User: A surface rich in arginine and lysine invites acidic partners, but burying a charge costs water, and the target has acids of its own. How does a nanobody balance that against this YlxR domain-containing protein from unclassified Armatimonadota?

Target: MSEPVRRCVVCKTRRPQRELLRLRSHPQGKTLVWGHRGVGRSAYACPETCQAAMMEPARLARALKRPISPDEIPLTI

Starting nanobody: QVQLQESGGGLVQAGGSLRLSCAVSGSIVGIDDVDWYRQAPGKQRELVASLDDDGDTFYADSVKGRFTITRDNAKNTVYLQMNSLKPEDTAVYYCHASKLPSDYYDGVLHYWGQGTQVTVSS

Backbone model:
């Protein structure tokens, strides 16, 4: 019943998942999708303060456990 | 200002080992992520290994189980231990670090070394 707690990939603060931005790795391809719905390994970040820094390819690769191409990274939020 | 200097590259026989070092100088407080990249001739630079300040890691599939990234904060040095080397590991290896700015920031600071050549002969 309790909401999952996730760690921000930037500042490492642990917060309830709904309070964080979620960037989800689409299970069928090399695409990254914003949002709390859907399945797939995800990277989480604090809104406003950590959003830009989470877009680093190496940081995403670590969180998502696969190589991340710059082409997959959303240019706008 | 942070500076990175790689060392430990060279020529090695297939199946051998090397340890790359990346000396980090300057203001290293706030360095959150350290990484190794490599670029083989005619190929794009690829992420090989990554380590954050909590000990979380990533390894490319081609090196998983053979390479280990470590960080020695007392020596301000990042290492890449490379075991069971293959000719396919031949590349220039680059150390990379990123630093989060202080409380009021919009971006991440990036630092790159000059690279060190690793050549694995068959």
């Amino acid at each position: 019943m309790s909401e999952p707690v996730r760690r921000c990939v930037v500042c490492k603060t642990r917060r309830p998942q709904r309070e964080l931005l979620r960037l989800r790795s689409h299970p069928q391809g090399k695409t990254l999708v914003w949002g709390h719905r859907g399945v797939g390994r995800s990277a989480y970040a604090c809104p406003e303060t950590c959003q830009a820094a989470m877009m680093e390819p190496a940081r995403l690769a670590r969180a998502l456990k696969r190589p991340i191409s710059p082409d997959e990274i959303p240019l706008t939020i | 200002q942070v500076q990175l200097q790689e060392s430990g590259g060279g020529l090695v026989q297939a199946g051998g080992s090397l340890r790359l070092s990346c000396a980090v100088s300057g203001s290293i407080v706030g360095i959150d992520d350290v990484d190794w990249y490599r670029q083989a001739p005619g190929k794009q630079r690829e992420l090989v290994a990554s380590l954050d300040d909590d000990g979380d890691t990533f390894y490319a599939d081609s090196v998983k189980g053979r390479f280990t990234i470590t960080r020695d904060n007392a020596k301000n040095t990042v290492y890449l231990q490379m075991n069971s080397l293959k000719p396919e590991d031949t590349a220039v290896y680059y150390c990379h670090a990123s630093k989060l700015p202080s409380d009021y920031y919009d971006g991440v600071l990036h630092y790159w070394g000059q690279g060190t050549q690793v050549t694995v002969s068959s």

Reply: That depends on where each side chain lands. All structures and binding changes here are computed, with none measured in a lab. Numbering runs sequentially along each chain, not by an antibody scheme. Edits are always in the binder, and each trial is compared with the baseline, the best design so far. The starting design has no reliable pose, so its contacts are unknown.

User: Trial 1 combines D35→N in CDR1 with L51→I and D56→A in CDR2. What happens?

Reply: It comes out behind in the prediction. Removing two acids yields no dependable pose, and the edits can't be judged separately.

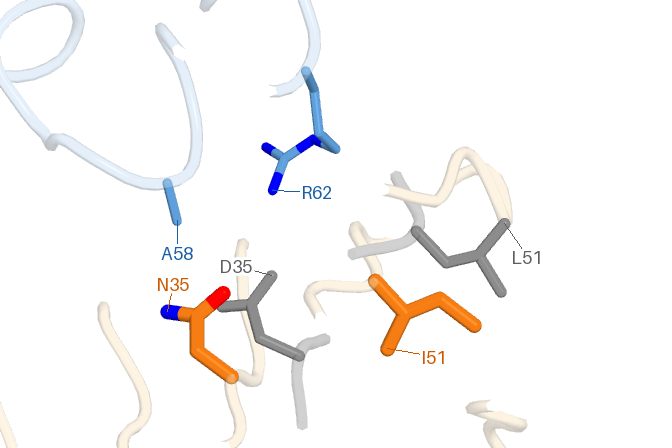
D35→N and L51→I with target A58 and R62; close-ups show old side chains in gray, new ones in orange and target residues in blue. In every panel, a dashed line is a polar contact in that particular model; the text counts only contacts that most of the models share.

User: Trial 2 is D35→Q alone, a longer, neutral side chain.

Reply: Computed binding goes down. The placement remains uncertain, so no contact explains it.

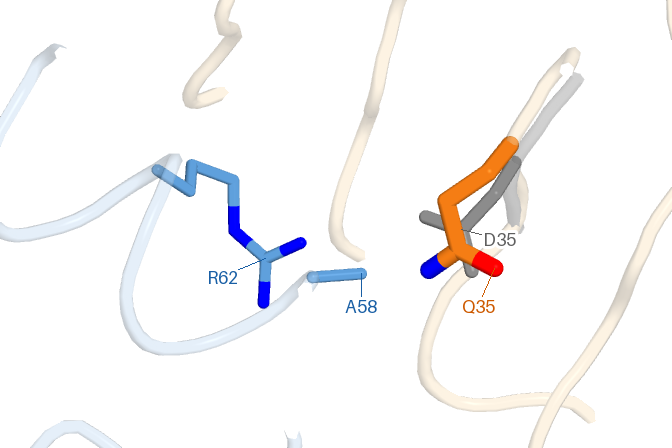
D35→Q with target A58 and R62.

User: What about trial 3, S50→Y in CDR2?

Reply: The large ring is predicted to impair binding, and the nanobody still doesn't settle.

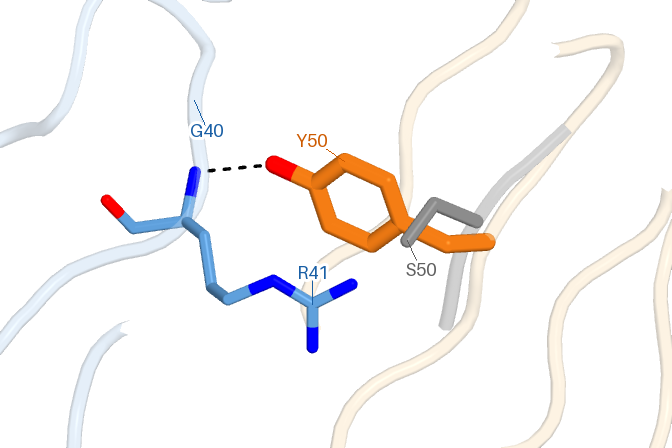
S50→Y with target G40 and R41, the old binder laid onto the new pose.

User: Trial 4 trades an acid for an aromatic, D52→Y.

Reply: That is expected to reduce affinity. Losing a negative charge might matter against a basic target, but there is no trustworthy pose to check.

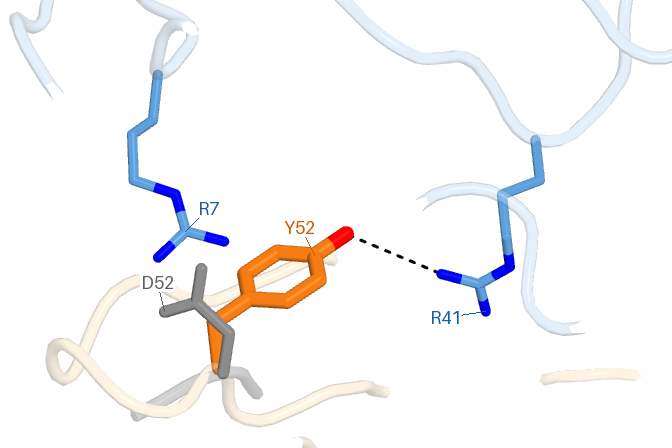
D52→Y with target R7 and R41, the old binder laid onto the new pose.

User: Trial 5 reshapes CDR2 with S50→Y, D53→Y and F58→T.

Reply: The trio falls behind in the prediction, with no clear interface to say why.

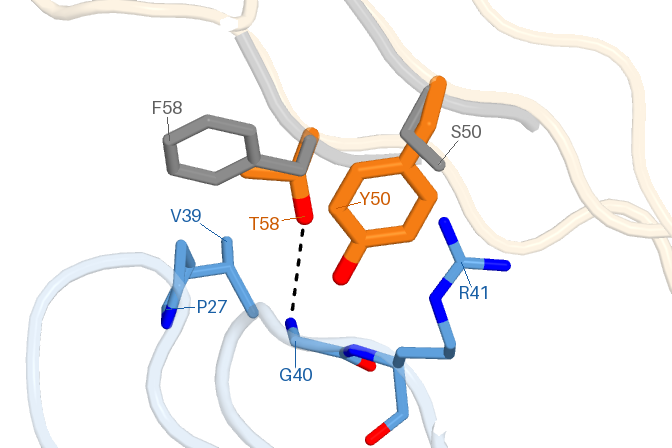
F58→T and S50→Y with target P27, V39, G40 and R41, the old binder laid onto the new pose.

User: And trial 6, L51→H?

Reply: Computed binding drops, with the pose unresolved. This position usually faces a nanobody's core, which may suit histidine poorly.

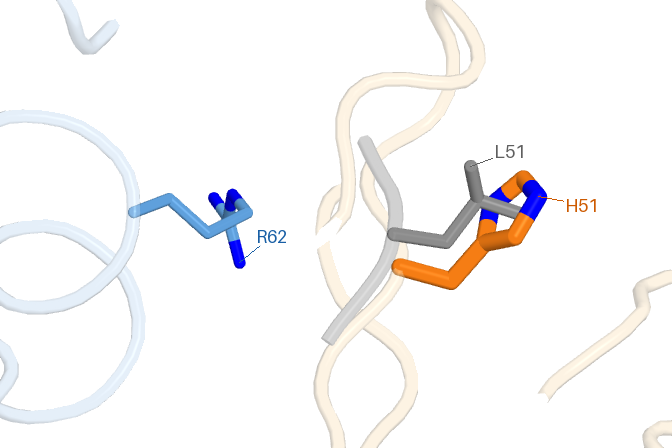
L51→H with target R62.

User: Trial 7 is D33→S, a small neutral residue replacing a CDR1 acid.

Reply: It comes out far ahead in the prediction and becomes the baseline. A confident pose appears, with S33 just grazing target E56 and R62. Since serine contributes so little contact, the gain probably comes from removing an acid that would be repelled by E56.

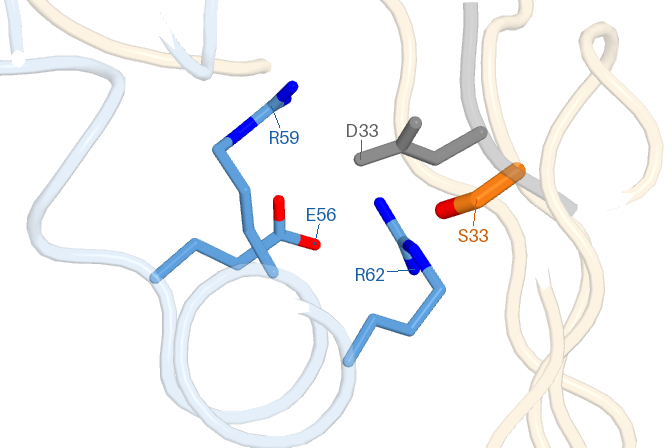
D33→S with target E56, R59 and R62.

User: Trial 8 is Y104→F in CDR3. The tyrosine rests against target V10, C11 and C50.

Reply: Computed binding is essentially unchanged, so the baseline keeps tyrosine. Phenylalanine covers the same residues, suggesting that this nonpolar patch uses the ring and has little need of the hydroxyl.

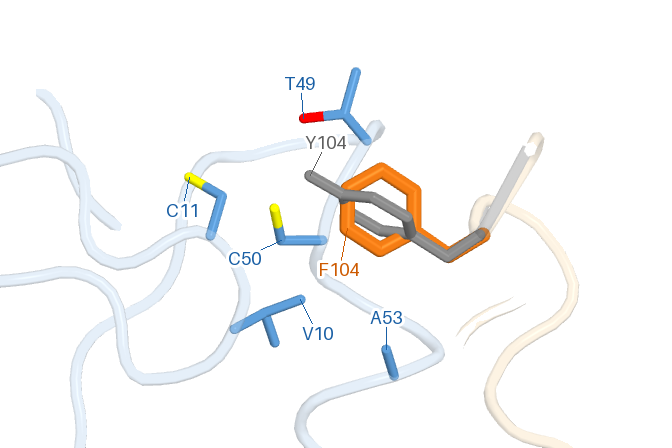
Y104→F with target V10, C11, T49, C50 and A53.

User: Trial 9 tries D35→Q on this baseline. The aspartate forms a salt bridge with target R62 but lies near the like-charged E56.

Reply: It is predicted to impair binding severely, and the pose becomes unreliable. In this setting, the salt bridge seems to be worth more than relief from the repulsion.

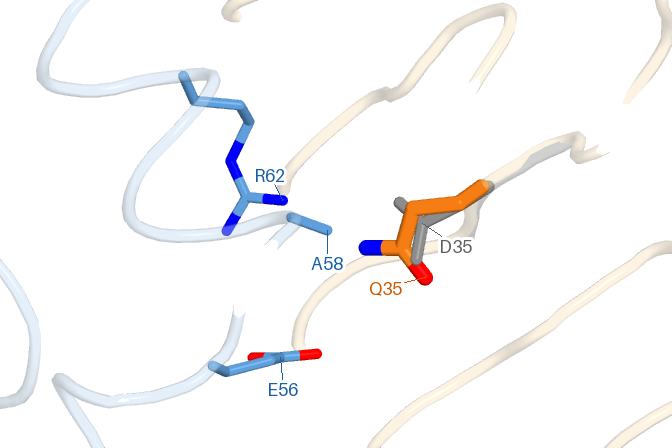
D35→Q with target E56, A58 and R62, the variant laid onto the earlier design's pose.

User: Trial 10 is F58→N. The ring lies across target A61, R62, K65, R66 and P67.

Reply: Computed binding goes down sharply, and no firm pose survives. Arginine and lysine have long hydrocarbon stems that, with alanine and proline, offer a ring a broad resting place. Asparagine is probably too small and polar to cover it.

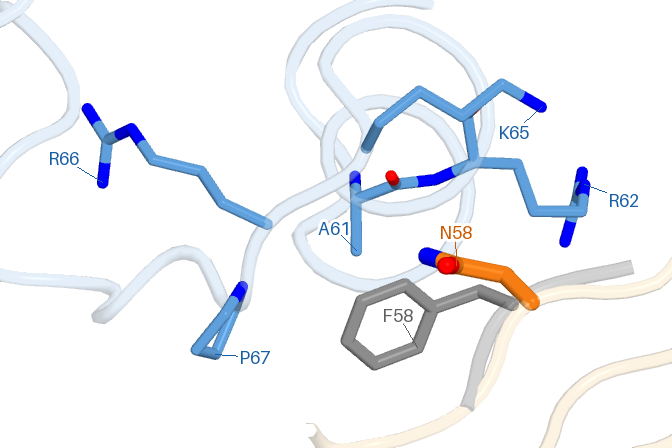
F58→N with target A61, R62, K65, R66 and P67, the variant laid onto the earlier design's pose.

User: Trial 11 joins D52→Y, D106→S and V108→I. D52 packs and forms a salt bridge with target R62, D106 brushes target A52, and V108 sits against target A53 and E56.

Reply: The set lands far behind in the prediction, without a convincing pose. The lost salt bridge is a plausible cause, though either CDR3 edit could contribute.

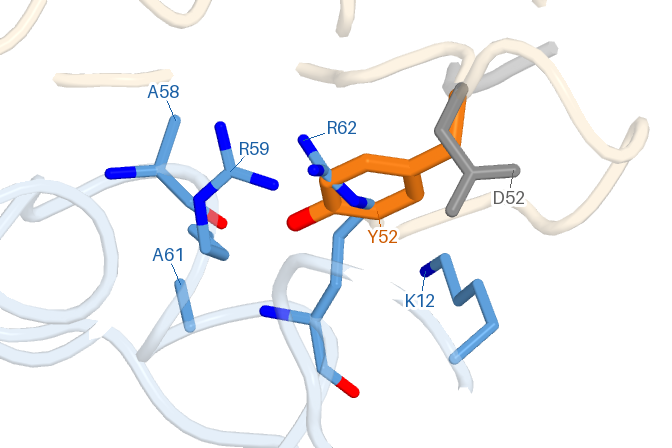
D52→Y with target K12, A58, R59, A61 and R62, the variant laid onto the earlier design's pose.

User: Trial 12 has D52→H, Y104→L and G107→P. D52 pairs with target R62, Y104 covers the target's valine and cysteine patch, and G107 skims target A52 and A53.

Reply: A large reduction in affinity is expected, and the placement turns uncertain. The edits remove a charge, remove a ring and constrain the loop's backbone all at once, so none can be singled out.

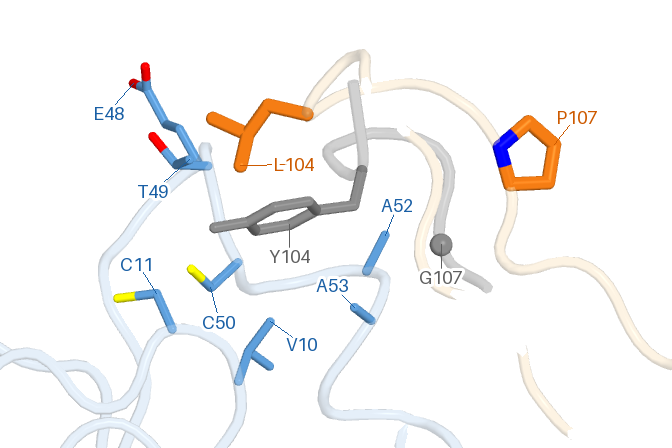
Y104→L and G107→P with target V10, C11, C50, A52 and A53, the variant laid onto the earlier design's pose.

User: Trial 13 stays in CDR3: L100→F, Y104→A and G107→R. L100 lightly contacts target V10, A53 and R59, while Y104 and G107 sit as just described.

Reply: Computed binding falls steeply. F100 packs against target V10 and A53, but A104 and R107 make no lasting contact. Binder Y105 takes up target V10 and C11, binder V108 loses target E56, and binder D32 ends up near that same acid. The loop appears to rearrange, perhaps to fill the space the ring leaves, though no edit is isolated.

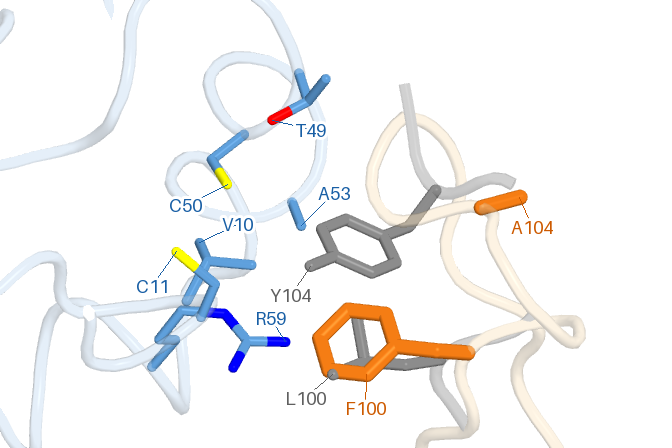
Y104→A and L100→F with target V10, C11, T49, C50, A53 and R59.

User: Trial 14 combines D35→Q, T57→F and S98→T. D35 sits between target R62 and E56, T57 grazes target R62 and K65, and S98 hydrogen-bonds to target E56.

Reply: Together they are predicted to improve binding, and all three enter the baseline. Q35 hydrogen-bonds to target R62 and packs against A58, with no charge to repel E56. F57 makes a backbone hydrogen bond to target K65, and T98 packs against target E56. Because D35→Q alone impairs computed binding in both earlier settings, it apparently needs one or both companions to make up for the salt bridge. The gain belongs to the combination.

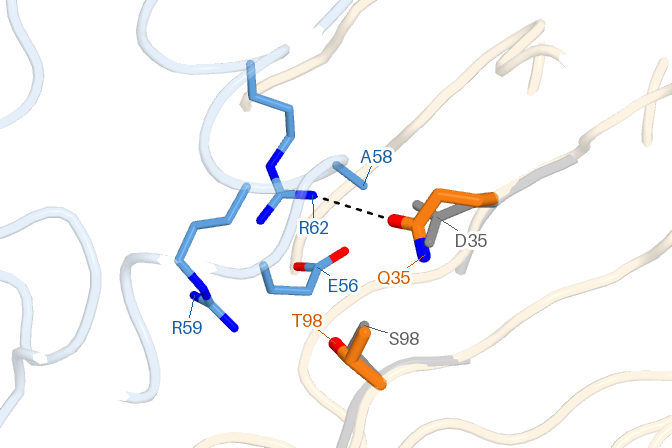
D35→Q and S98→T with target E56, A58, R59 and R62.

User: Trial 15 is Y105→R. The tyrosine leans on target E48 and T49.

Reply: This is expected to enhance affinity, and it joins the baseline. R105 packs against target T49, and their backbones share a hydrogen bond, while binder F57 loses its bond to target K65. Arginine may let the loop sit closer. The nearby target E48 could favor a positive charge, but no salt bridge appears.

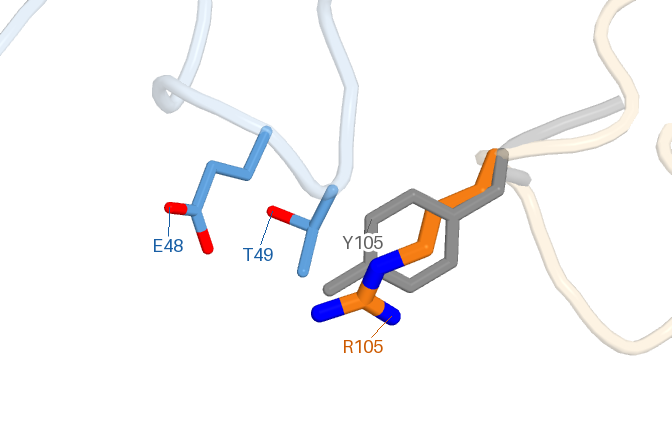
Y105→R with target E48 and T49.

User: Trial 16 is S50→K, D54→Y and T98→A. S50 packs and hydrogen-bonds with target R62, D54 forms salt bridges with target R7 and K12, and T98 contacts target E56.

Reply: It comes out far behind in the prediction, with no dependable pose. Lysine would put a positive charge beside R62, tyrosine gives up the salt bridges, and alanine offers less packing. Any of these could be responsible.

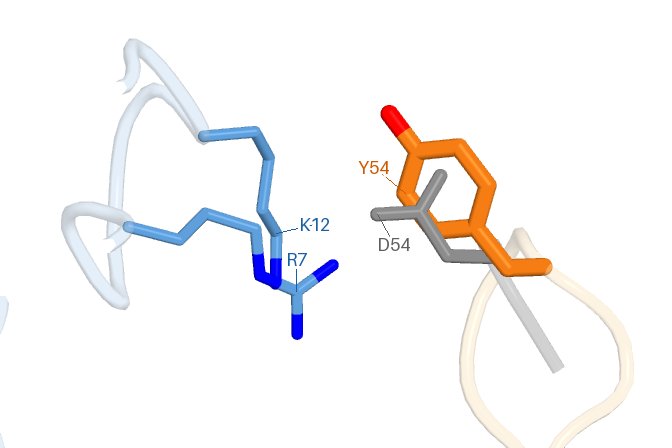
D54→Y with target R7 and K12, the variant laid onto the earlier design's pose.

User: Which design is best overall?

Reply: The one from trial 15, carrying D33→S, D35→Q, T57→F, S98→T and Y105→R. It has a confident modelled interface and is far ahead of the start in the prediction.

Final nanobody: QVQLQESGGGLVQAGGSLRLSCAVSGSIVGIDSVQWYRQAPGKQRELVASLDDDGDFFYADSVKGRFTITRDNAKNTVYLQMNSLKPEDTAVYYCHATKLPSDYRDGVLHYWGQGTQVTVSS

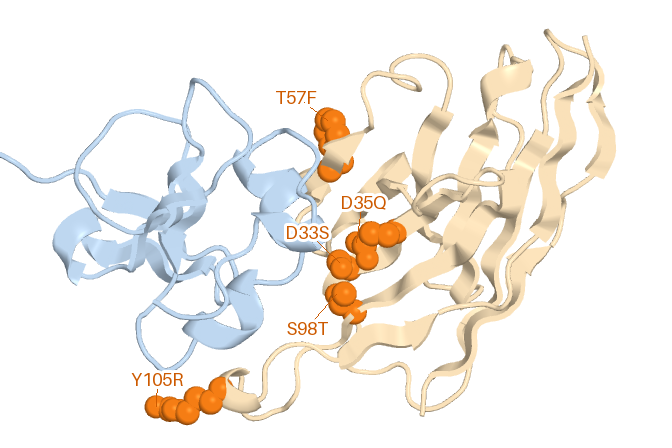
The final complex, with the target pale blue, the binder pale orange and side chains that differ from the start as orange spheres.

User: So what does this target want from a binder?

Reply: The predictions favor acids facing its basic residues and neutral side chains around its E56. Target R62 is the hub, held by binder Q35, S50, D52 and F58. Binder D52 also pairs with target K12, binder D54 with target R7 and K12, and binder D32 with target R59. Near target E56, the favored binder residues are a small, neutral S33, with T98, V108 and H110 supplying packing.

Two binder rings provide broad cover: F58 over the target's A61 to P67 stretch, and tyrosine or phenylalanine at 104 over target V10, C11 and C50. Binder L100 and framework L47 add packing against target V10 and A58 respectively, and arginine is favored over tyrosine at 105, beside target T49.

The predictions argue against aspartate at 33, a small polar residue at 58, and D35→Q on its own. They also discourage bulk at 50, replacing the acids at 52 and 54, and removing the ring at 104, though that evidence comes from combined edits or uncertain poses.